A tyrosine on one of the target's helices lay among tryptophans and a phenylalanine, in a site bordered by loops rich in valine, proline and glycine. The target was the Activator of Hsp90 ATPase homologue 1/2-like C-terminal domain-containing protein from Actinomycetes, or possibly one domain of it. All structures and binding effects here were computed, not measured, and may be mistaken.

Target sequence: MTPDAPGQPDARSEPDPSSEPDAPSKSEAPHSPEASTKPGAPGPSADGRQPIRQATIVRSDRAHTFAVFVRDIDKWWPTQPFSLGQERVTAVTFEQRLGGRVYETWADGTEVGWGEVITWRPPERFAMTWTVVPGVVTEVEVAFAALGPALTRVTLEHRGWEKLATAVPGGYAAGWKHILELFTAAAEAATTEATKAEGA

Starting minibinder, 73 residues: MPGFNLLMFRNREEYLEFLRDLLRAYGAIVDIELSGDRVRLRVRASPSNEAVRRILRQIKEKMPGFEVEFEEA

In silico complex, binder last:
């Protein structure tokens, strides 16, 4: 038995008096306008396009942790295999401002964009578009929460996948997890170097 | 693998399957042929299919190891 089957085709389809002054009589299948029923309700069909969320805890203060992410990305980002140019890549650049580009540079000078900065609130968070995936523009947000003077929780959310016609491949989430692991190691190593230089 | 895009994809096979599924979801017929490090992507779709054309342009511009052939349906 199909609950979606409309009851009766009543020819009172008008729109005119604009309102449905007569909805009752003929329409045994009262049909609510879509907007008045459940705008934006999440459905089970979105399970393959949910935001990717990853987190790590970095043993460093928030300002330093943020700086390592954006200032030093060229040093810690694993361009093989996480790049468009692979062995051709000679640099990764993060322009630290609203509207800044994030891009890789190849040995021949070609610049290939990853996205643009759309939120810039150092040292608390930033967000950028992600234009690497063909056919869609998604967003990556990275937030930095101080848990203590030398302890930072970093959370990453990659969202906007519902605009794809297909599910996100499962390896994409694992890729972000791996990136954050390498970032954590780099941020903690840089903290150790800074502490050593001060103590010398 | 020169010219192959692995950004956030773990391997070539995962990326190719994603491209196939994506292009098919926009109504394209897709055939992918591998020869060593080269990828030949044959795509048939309506010439008015802006999404497919945009995706193929992105691939051609960013993935020099991909040979992209578009065929009007």
């Amino acid at each position: 038995m199909t609950p979606d089957a409309p009851g009766q085709p009543d020819a009172r389809s008008e729109p005119d008096p604009s309102s449905e002054p007569d909805a009752p009589s003929k329409s045994e299948a009262p049909h609510s306008p879509e907007a008045s029923t459940k705008p934006g309700a999440p459905g089970p069909s979105a399970d393959g396009r949910q935001p990717i969320r990853q987190a790590t805890i970095v043993r460093s203060d928030r300002a330093h942790t943020f700086a390592v992410f954006v200032r030093d990305i060229d040093k810690w980002w694993p361009t093989q295999p996480f790049s468009l140019g692979q062995e051709r890549v000679t640099a990764v650049t993060f322009e630290q401002r609203l509207g800044g580009r994030v891009y890789e540079t190849w040995a021949d000078g070609t610049e290939v964009g990853w996205g643009e900065v759309i939120t810039w609130r150092p040292p608390e968070r930033f967000a950028m578009t992600w234009t690497v995936v063909p056919g869609v523009v998604t967003e990556v947000e990275v937030a930095f929460a101080a848990l203590g003077p030398a302890l930072t929780r970093v959370t990453l959310e990659h969202r906007g996948w519902e605009k794809l016609a297909t599910a996100v491949p499962g390896g994409y989430a694992a890729g972000w997890k791996h990136i954050l692991e390498l970032f954590t190691a780099a941020a903690e190593a840089a903290t150790t170097e800074a502490t050593k230089a001060e103590g010398a | 693998m020169p010219g192959f895009n692995l950004l956030m994809f773990r391997n070539r096979e995962e990326y190719l399957e994603f491209l196939r599924d994506l292009l098919r979801a926009y109504g394209a017929i897709v055939d992918i042929e591998l020869s060593g490090d080269r990828v030949r992507l044959r795509v048939r779709a309506s010439p008015s299919n802006e999404a497919v054309r945009r995706i193929l342009r992105q691939i051609k511009e960013k993935m020099p190891g991909f040979e992209v052939e578009f065929e009007e349906a």

A binder loop set Leu7 against target Phe82, Trp114, Trp130 and Val132, and Met8 into an aromatic pocket lined by target Trp77, Phe82, Tyr172 and Trp176. The binder's first helix met the target loops around Pro134 and Ala165, and its second reached target Gly135 and Val112. Each design below added swaps to the parent, meaning the best design so far.

L7G left predicted binding about unchanged. Glycine gave up the leucine's hydrophobic contacts and only grazed target Val132 and Tyr172. However, the binder shifted and brought its Leu6 against target Leu84 and Val132, which may have compensated. The swap was not kept.

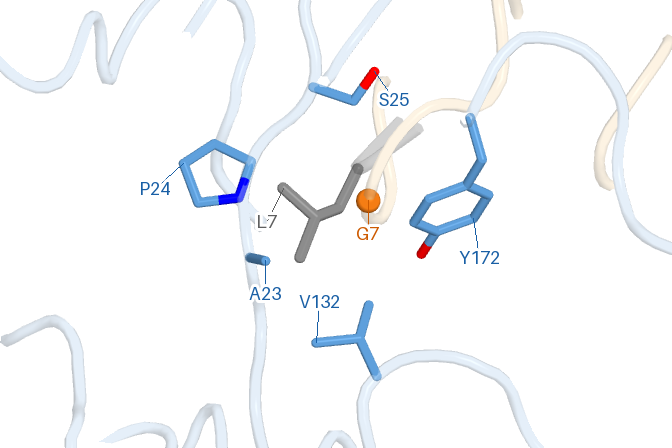
L7G near target Val132 and Tyr172, with the old binder laid onto the new pose, the old side chain gray, the new one orange and target residues blue. Only one of the repeated predictions is pictured each time, with dashes for its possible hydrogen bonds; a bond that most other predictions lack is treated as absent in the text.

E14T, D21T and I55M together were expected to hurt. In the parent's helices, Glu14 hydrogen-bonded to the backbone of target Gly171, Asp21 touched target Thr166, and Ile55 met target Gly135. The variant could not be placed reliably. Threonine may have been too short for the hydrogen bond, but no swap was tested alone.

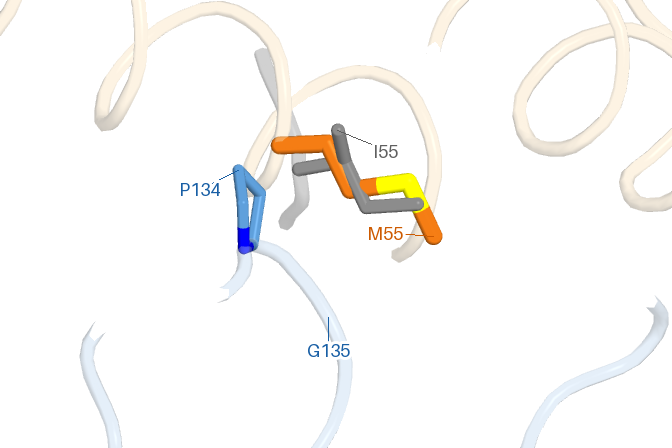
I55M beside target Pro134 and Gly135.

The design with G3S, N5P and L7E was a poorer predicted binder. In the parent's loop, Gly3 had no regular partner, Asn5 touched target Leu84, and Leu7 lay among target aromatics. No dependable pose remained, perhaps because of a charge in nonpolar surroundings or a stiffer loop.

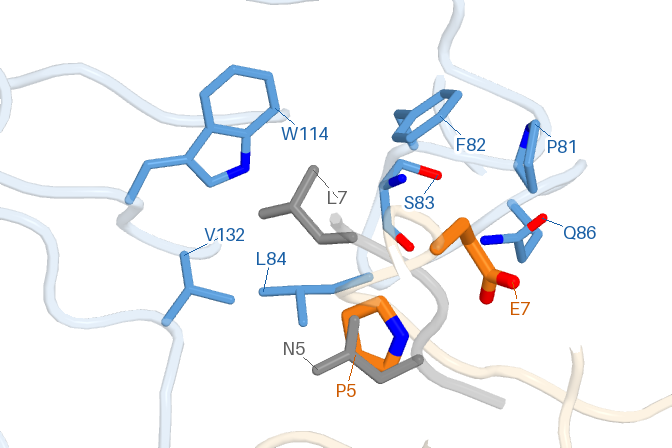
L7E and N5P laid onto the parent's pose, near target Phe82, Leu84, Trp114 and Val132.

M8R made the design less likely to bind, by the model. The binder's methionine had filled the aromatic pocket, also reaching target Gly175 and Ile179, whereas the arginine variant had no clear placement. Burying a charged group there probably cost more than the rings could repay.

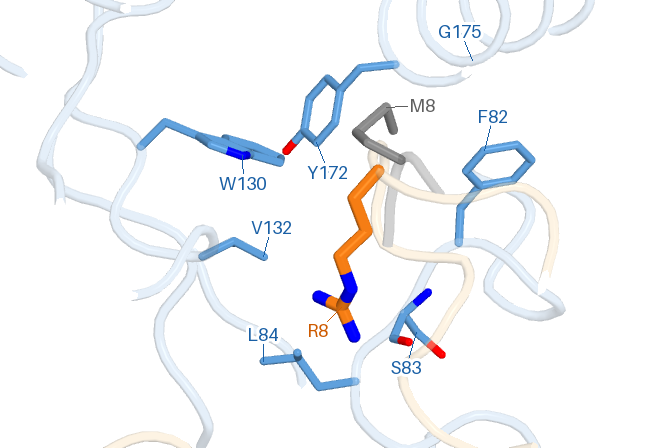
M8R laid onto the parent's pose, among target Phe82, Trp130, Tyr172 and Gly175.

With N5D, R10K and F18L, the design was predicted to bind more weakly. Binder Phe18 had rested on target Val133, Leu164 and Pro169, binder Asn5 had met target Leu84, and binder Arg10 had made only glancing contact. The new pose was uncertain. Leucine may have covered less of the nonpolar patch than the ring did, though the loop swaps could also have mattered.

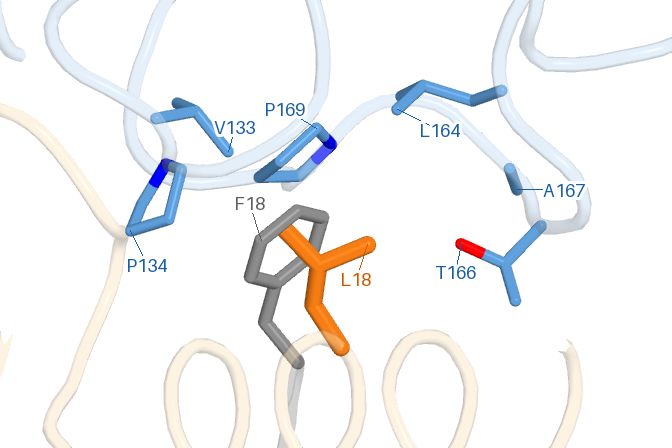
F18L with target Val133, Pro134, Leu164 and Pro169.

K62H was expected to give a much stronger binder. On the second helix, lysine had leaned on target Val112, while histidine lay against target Leu84 and Val132. Binder Leu6 also gained contact with target Leu84, and binder Arg10 with target Gly170. A compact, mostly uncharged ring plausibly suited this greasy surface better than a flexible, charged chain. This design became the parent.

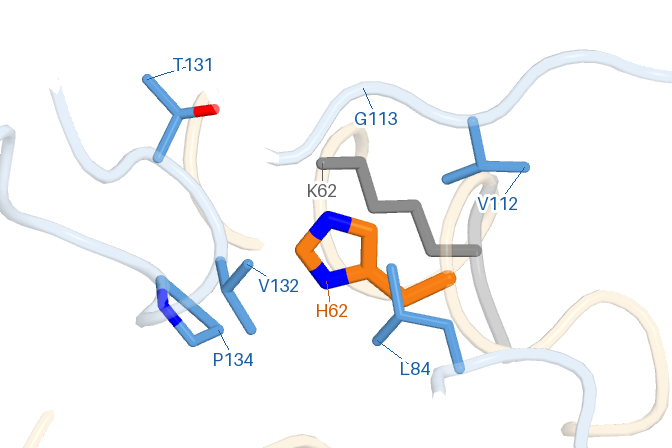
K62H near target Leu84, Val112 and Val132.

L7Y, L22Q and E61T yielded a far poorer predicted binder. The parent's Leu7 combined hydrophobic packing with a backbone hydrogen bond to target Tyr172, its Leu22 met target Pro134 and Thr166, and its Glu61 brushed target Trp106. With no trustworthy pose for the variant, crowding by tyrosine and the polarity of glutamine were only possible causes.

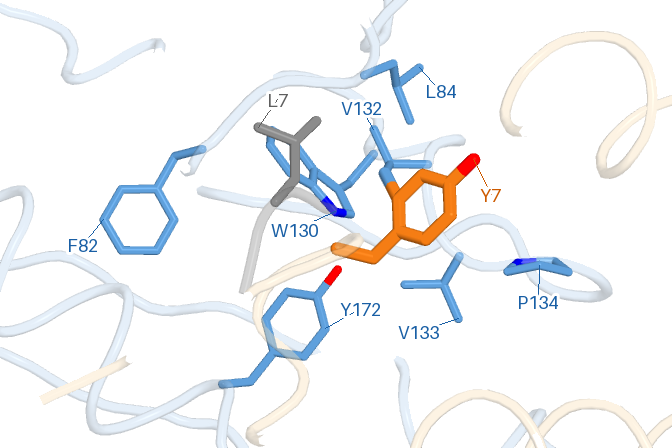
L7Y among target Phe82, Leu84, Trp130, Val132 and Tyr172.

P64W was expected to hurt badly. The binder's loop proline had rested on target Trp106, and tryptophan kept that contact while adding target Arg88. The contacts did not explain the drop, although proline's rigidity may have helped shape the loop.

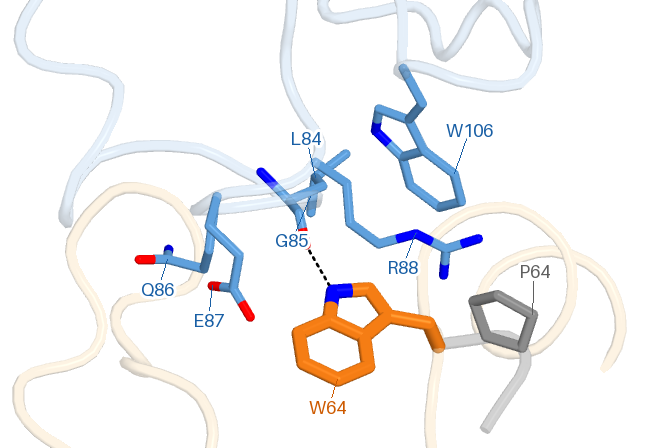
P64W beside target Arg88 and Trp106.

The design carrying M8F, F18Y and E61Q was predicted to bind more tightly. Binder Phe8 kept methionine's partners and added target Trp130, as might suit a ring in an aromatic pocket. Binder Tyr18 retained the old ring's packing and gained a hydrogen bond to the backbone of target Pro134, while binder Gln61 stayed peripheral. Elsewhere, binder Leu22 gained target Gly135 and binder Gln58 lost target Pro134. No single swap could be credited, and all three passed into the new parent.

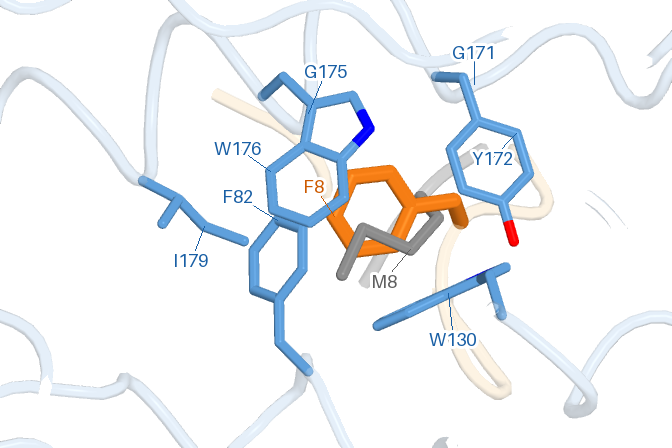
M8F among target Phe82, Trp130, Tyr172, Trp176 and Ile179.

L7I, Y18F and L22Y made binding much less likely, by the model. No reliable pose emerged. The swaps changed the branching at binder position 7, removed the hydroxyl that presumably bonded to target Pro134, and added bulk where leucine had met target Pro134, Gly135 and Thr166. Any of these could have contributed.

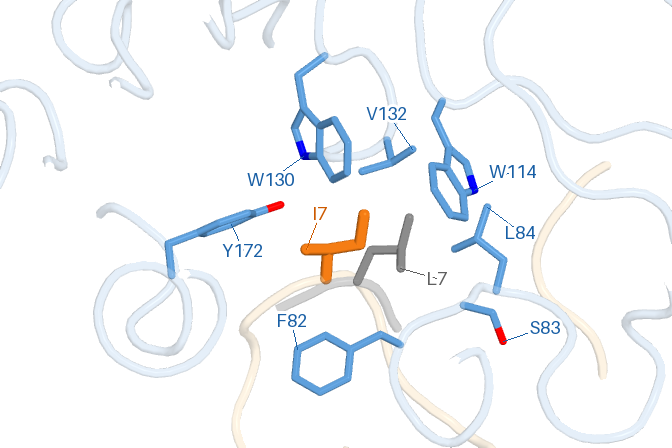
L7I laid onto the parent's pose, near target Phe82, Trp114, Trp130 and Val132.

With L6P, L7R and F8P, the design was expected to be a far weaker binder. In a shifted pose, binder Pro6 had no steady partner, and Arg7 beside it only skimmed the surface. Binder Pro8 met target Val133, Pro169 and Tyr172 but none of the pocket tryptophans, and binder Arg10 and Glu14 lost target Gly170. Stripping the loop of its large hydrophobic side chains probably cost it its anchor.

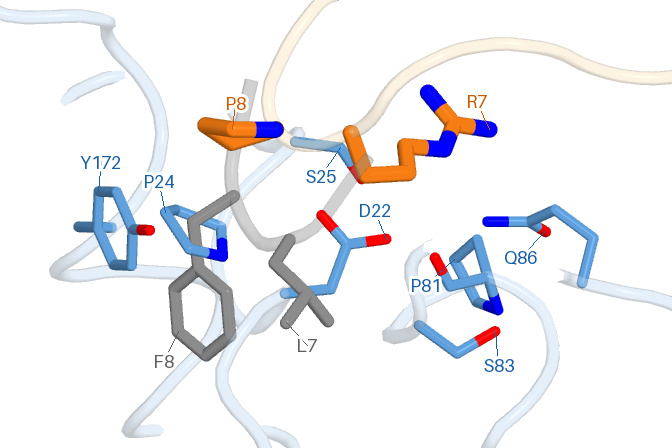
L7R and F8P with target Pro81, Ser83, Gln86 and Tyr172.

P2N, F8R and I55R were expected to hurt severely. Binder Pro2 had hardly reached the target, but Phe8 had occupied the pocket and Ile55 had lain against target Gly135. The variant's placement was unresolved. Arginine at the pocket was a likely contributor, given the earlier M8R result.

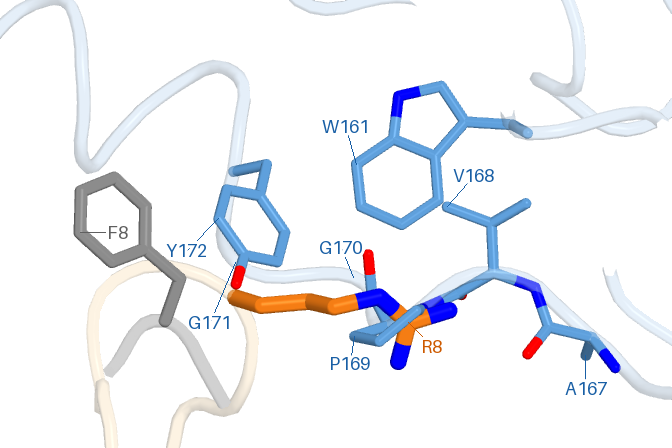
F8R laid onto the parent's pose, near target Pro169, Gly171 and Tyr172.

The design with L22E, Y26R and H62F was predicted to bind about as tightly as the parent. Binder Glu22 traded leucine's contacts at target Pro134 and Gly135 for hydrogen bonds to target Ala165 and Thr166. Binder Arg26 left target Ala165 and bonded to the backbone of target Gly135. Binder Phe62 added target Val112 and Pro134 but lacked the hydrogen bond that histidine made in this parent to the backbone of target Val132. Gains and losses may have cancelled, and the parent stayed.

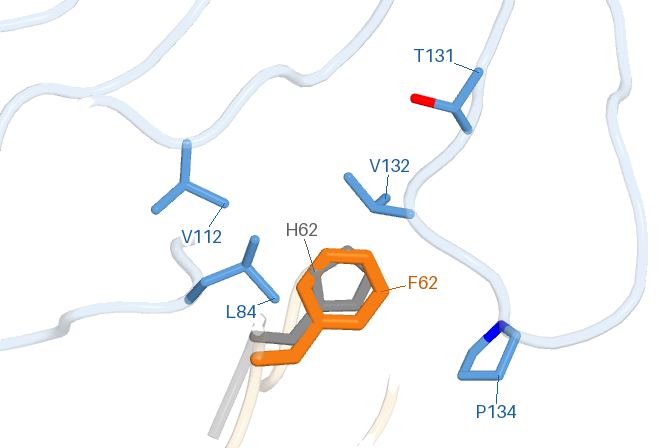
H62F near target Leu84, Val112, Val132 and Pro134.

F4A, L7G and R10F were expected to make little difference. Binder position 4 lost a faint contact, and Gly7 again gave up the leucine's packing. The pose changed, with binder Phe8 moving from target Tyr172 and Gly175 to leucine's former partners Ser83, Leu84 and Trp114. Binder Phe10 took up target Pro169 and Tyr172 in place of arginine's Gly170 and Gly171. Neighboring side chains again seemed to fill in, but the swaps were not kept.

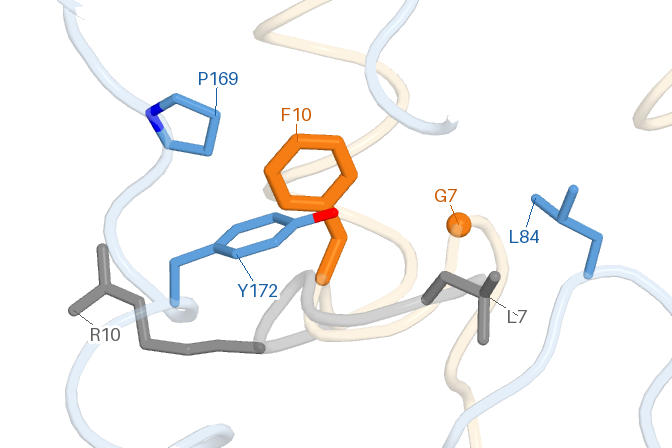
L7G and R10F near target Leu84, Pro169 and Tyr172, with the old binder laid onto the new pose.

N5H, Y18V and R57K gave a much poorer predicted binder. The parent's Asn5 had touched target Pro81 and Phe82, and its Arg57 had no lasting contact. The variant lacked a credible pose. Valine probably could not replace the reach or hydrogen bond of binder Tyr18, though that swap was not isolated.

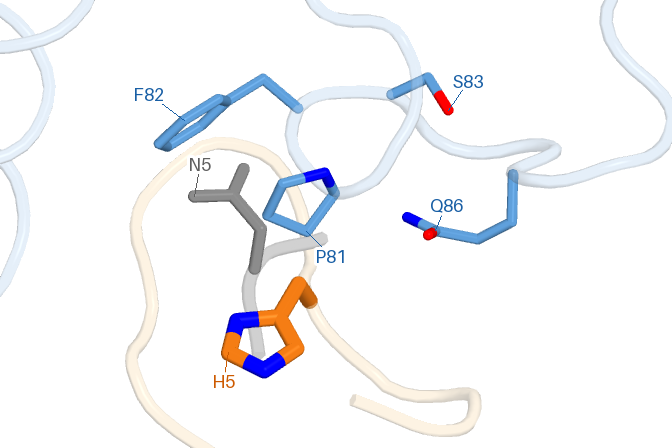
N5H beside target Pro81, Phe82, Ser83 and Gln86.

The design with G3F, R57D and K60Y was predicted to bind more weakly. Where glycine had only brushed target Pro81, binder Phe3 reached target Phe82, Gly171 and Gly175. Meanwhile, binder Asn5 lost target Phe82 and binder Leu7 lost target Leu84. The ring may have competed with its own loop, or the helix swaps, neither in steady contact before or after, may have acted indirectly.

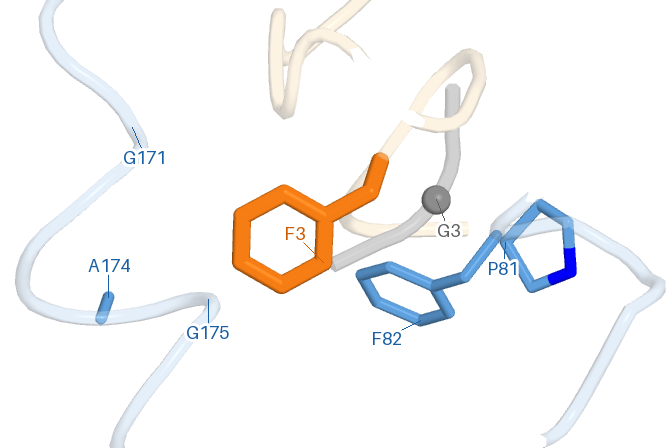
G3F with target Pro81, Phe82, Gly171 and Gly175.

Y26K left the design about as likely to bind, by the model. Lysine lost the tyrosine's contact with target Ala165, and binder Phe8, Tyr18 and Leu22 lost target Trp130, Pro169 and Thr166, respectively. The ring on this part of the first helix seemed dispensable, but the parent was retained.

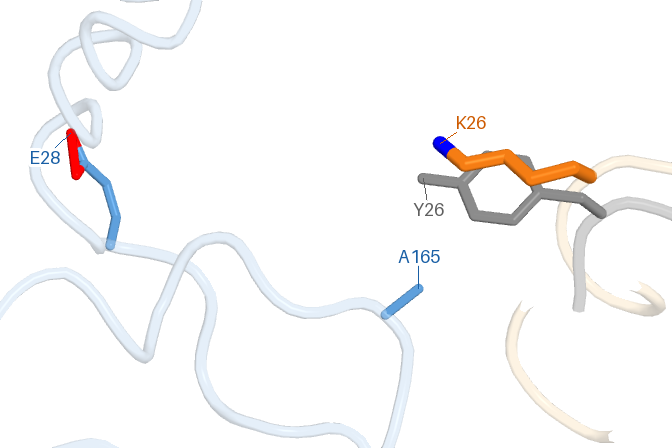
Y26K with target Glu28 and Ala165.

N5H, F9A and R57P were expected to produce a weaker binder. Binder His5 kept target Pro81, lost Phe82 and bonded through its own backbone to target Gln86, while binder Ala9 lost phenylalanine's contact with target Pro169. As the pose moved, binder Leu7 lost target Trp114 and its bond to Tyr172, and binder Phe8 lost target Trp130. Either a loosened loop or a proline distorting the second helix could have been responsible.

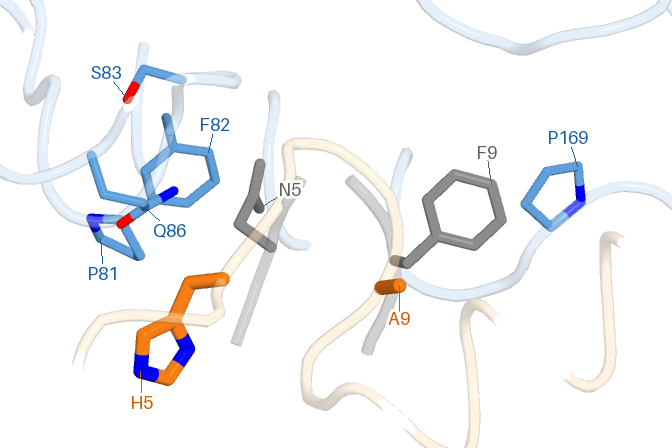
N5H and F9A near target Pro81, Phe82, Gln86 and Pro169.

The best design overall carried M8F, F18Y, E61Q and K62H. It had a confidently modelled interface and was predicted to bind far more tightly than the start.

Final sequence: MPGFNLLFFRNREEYLEYLRDLLRAYGAIVDIELSGDRVRLRVRASPSNEAVRRILRQIKQHMPGFEVEFEEA

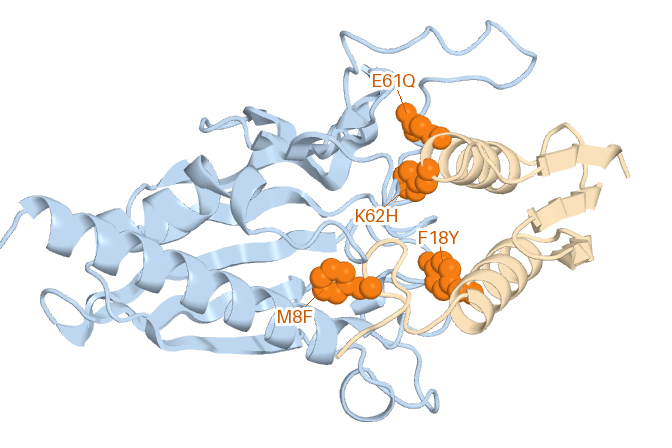
The whole final complex, with the target pale blue, the binder pale orange and side chains that differ from the start as orange spheres.

The predictions favored a hydrophobic binder loop seated among the target's aromatics. Position 8 suited a large nonpolar side chain, phenylalanine in the best design. Leucine suited position 7, although glycine was tolerated when neighbors moved in. On the first helix, the favored design had a ring at position 18, with tyrosine also bonding to the backbone of target Pro134, while positions 22 and 26 could accept charged residues. The clearest single gain came from histidine at binder position 62, against target Leu84 and Val132, where phenylalanine was also tolerated alongside other swaps.

The predictions argued against arginine at binder position 8 and tryptophan in place of Pro64. Less certainly, because the swaps came in groups, they disfavored charge, extra bulk or altered branching at position 7, smaller aliphatic residues at position 18, and new prolines in the binding loop or second helix.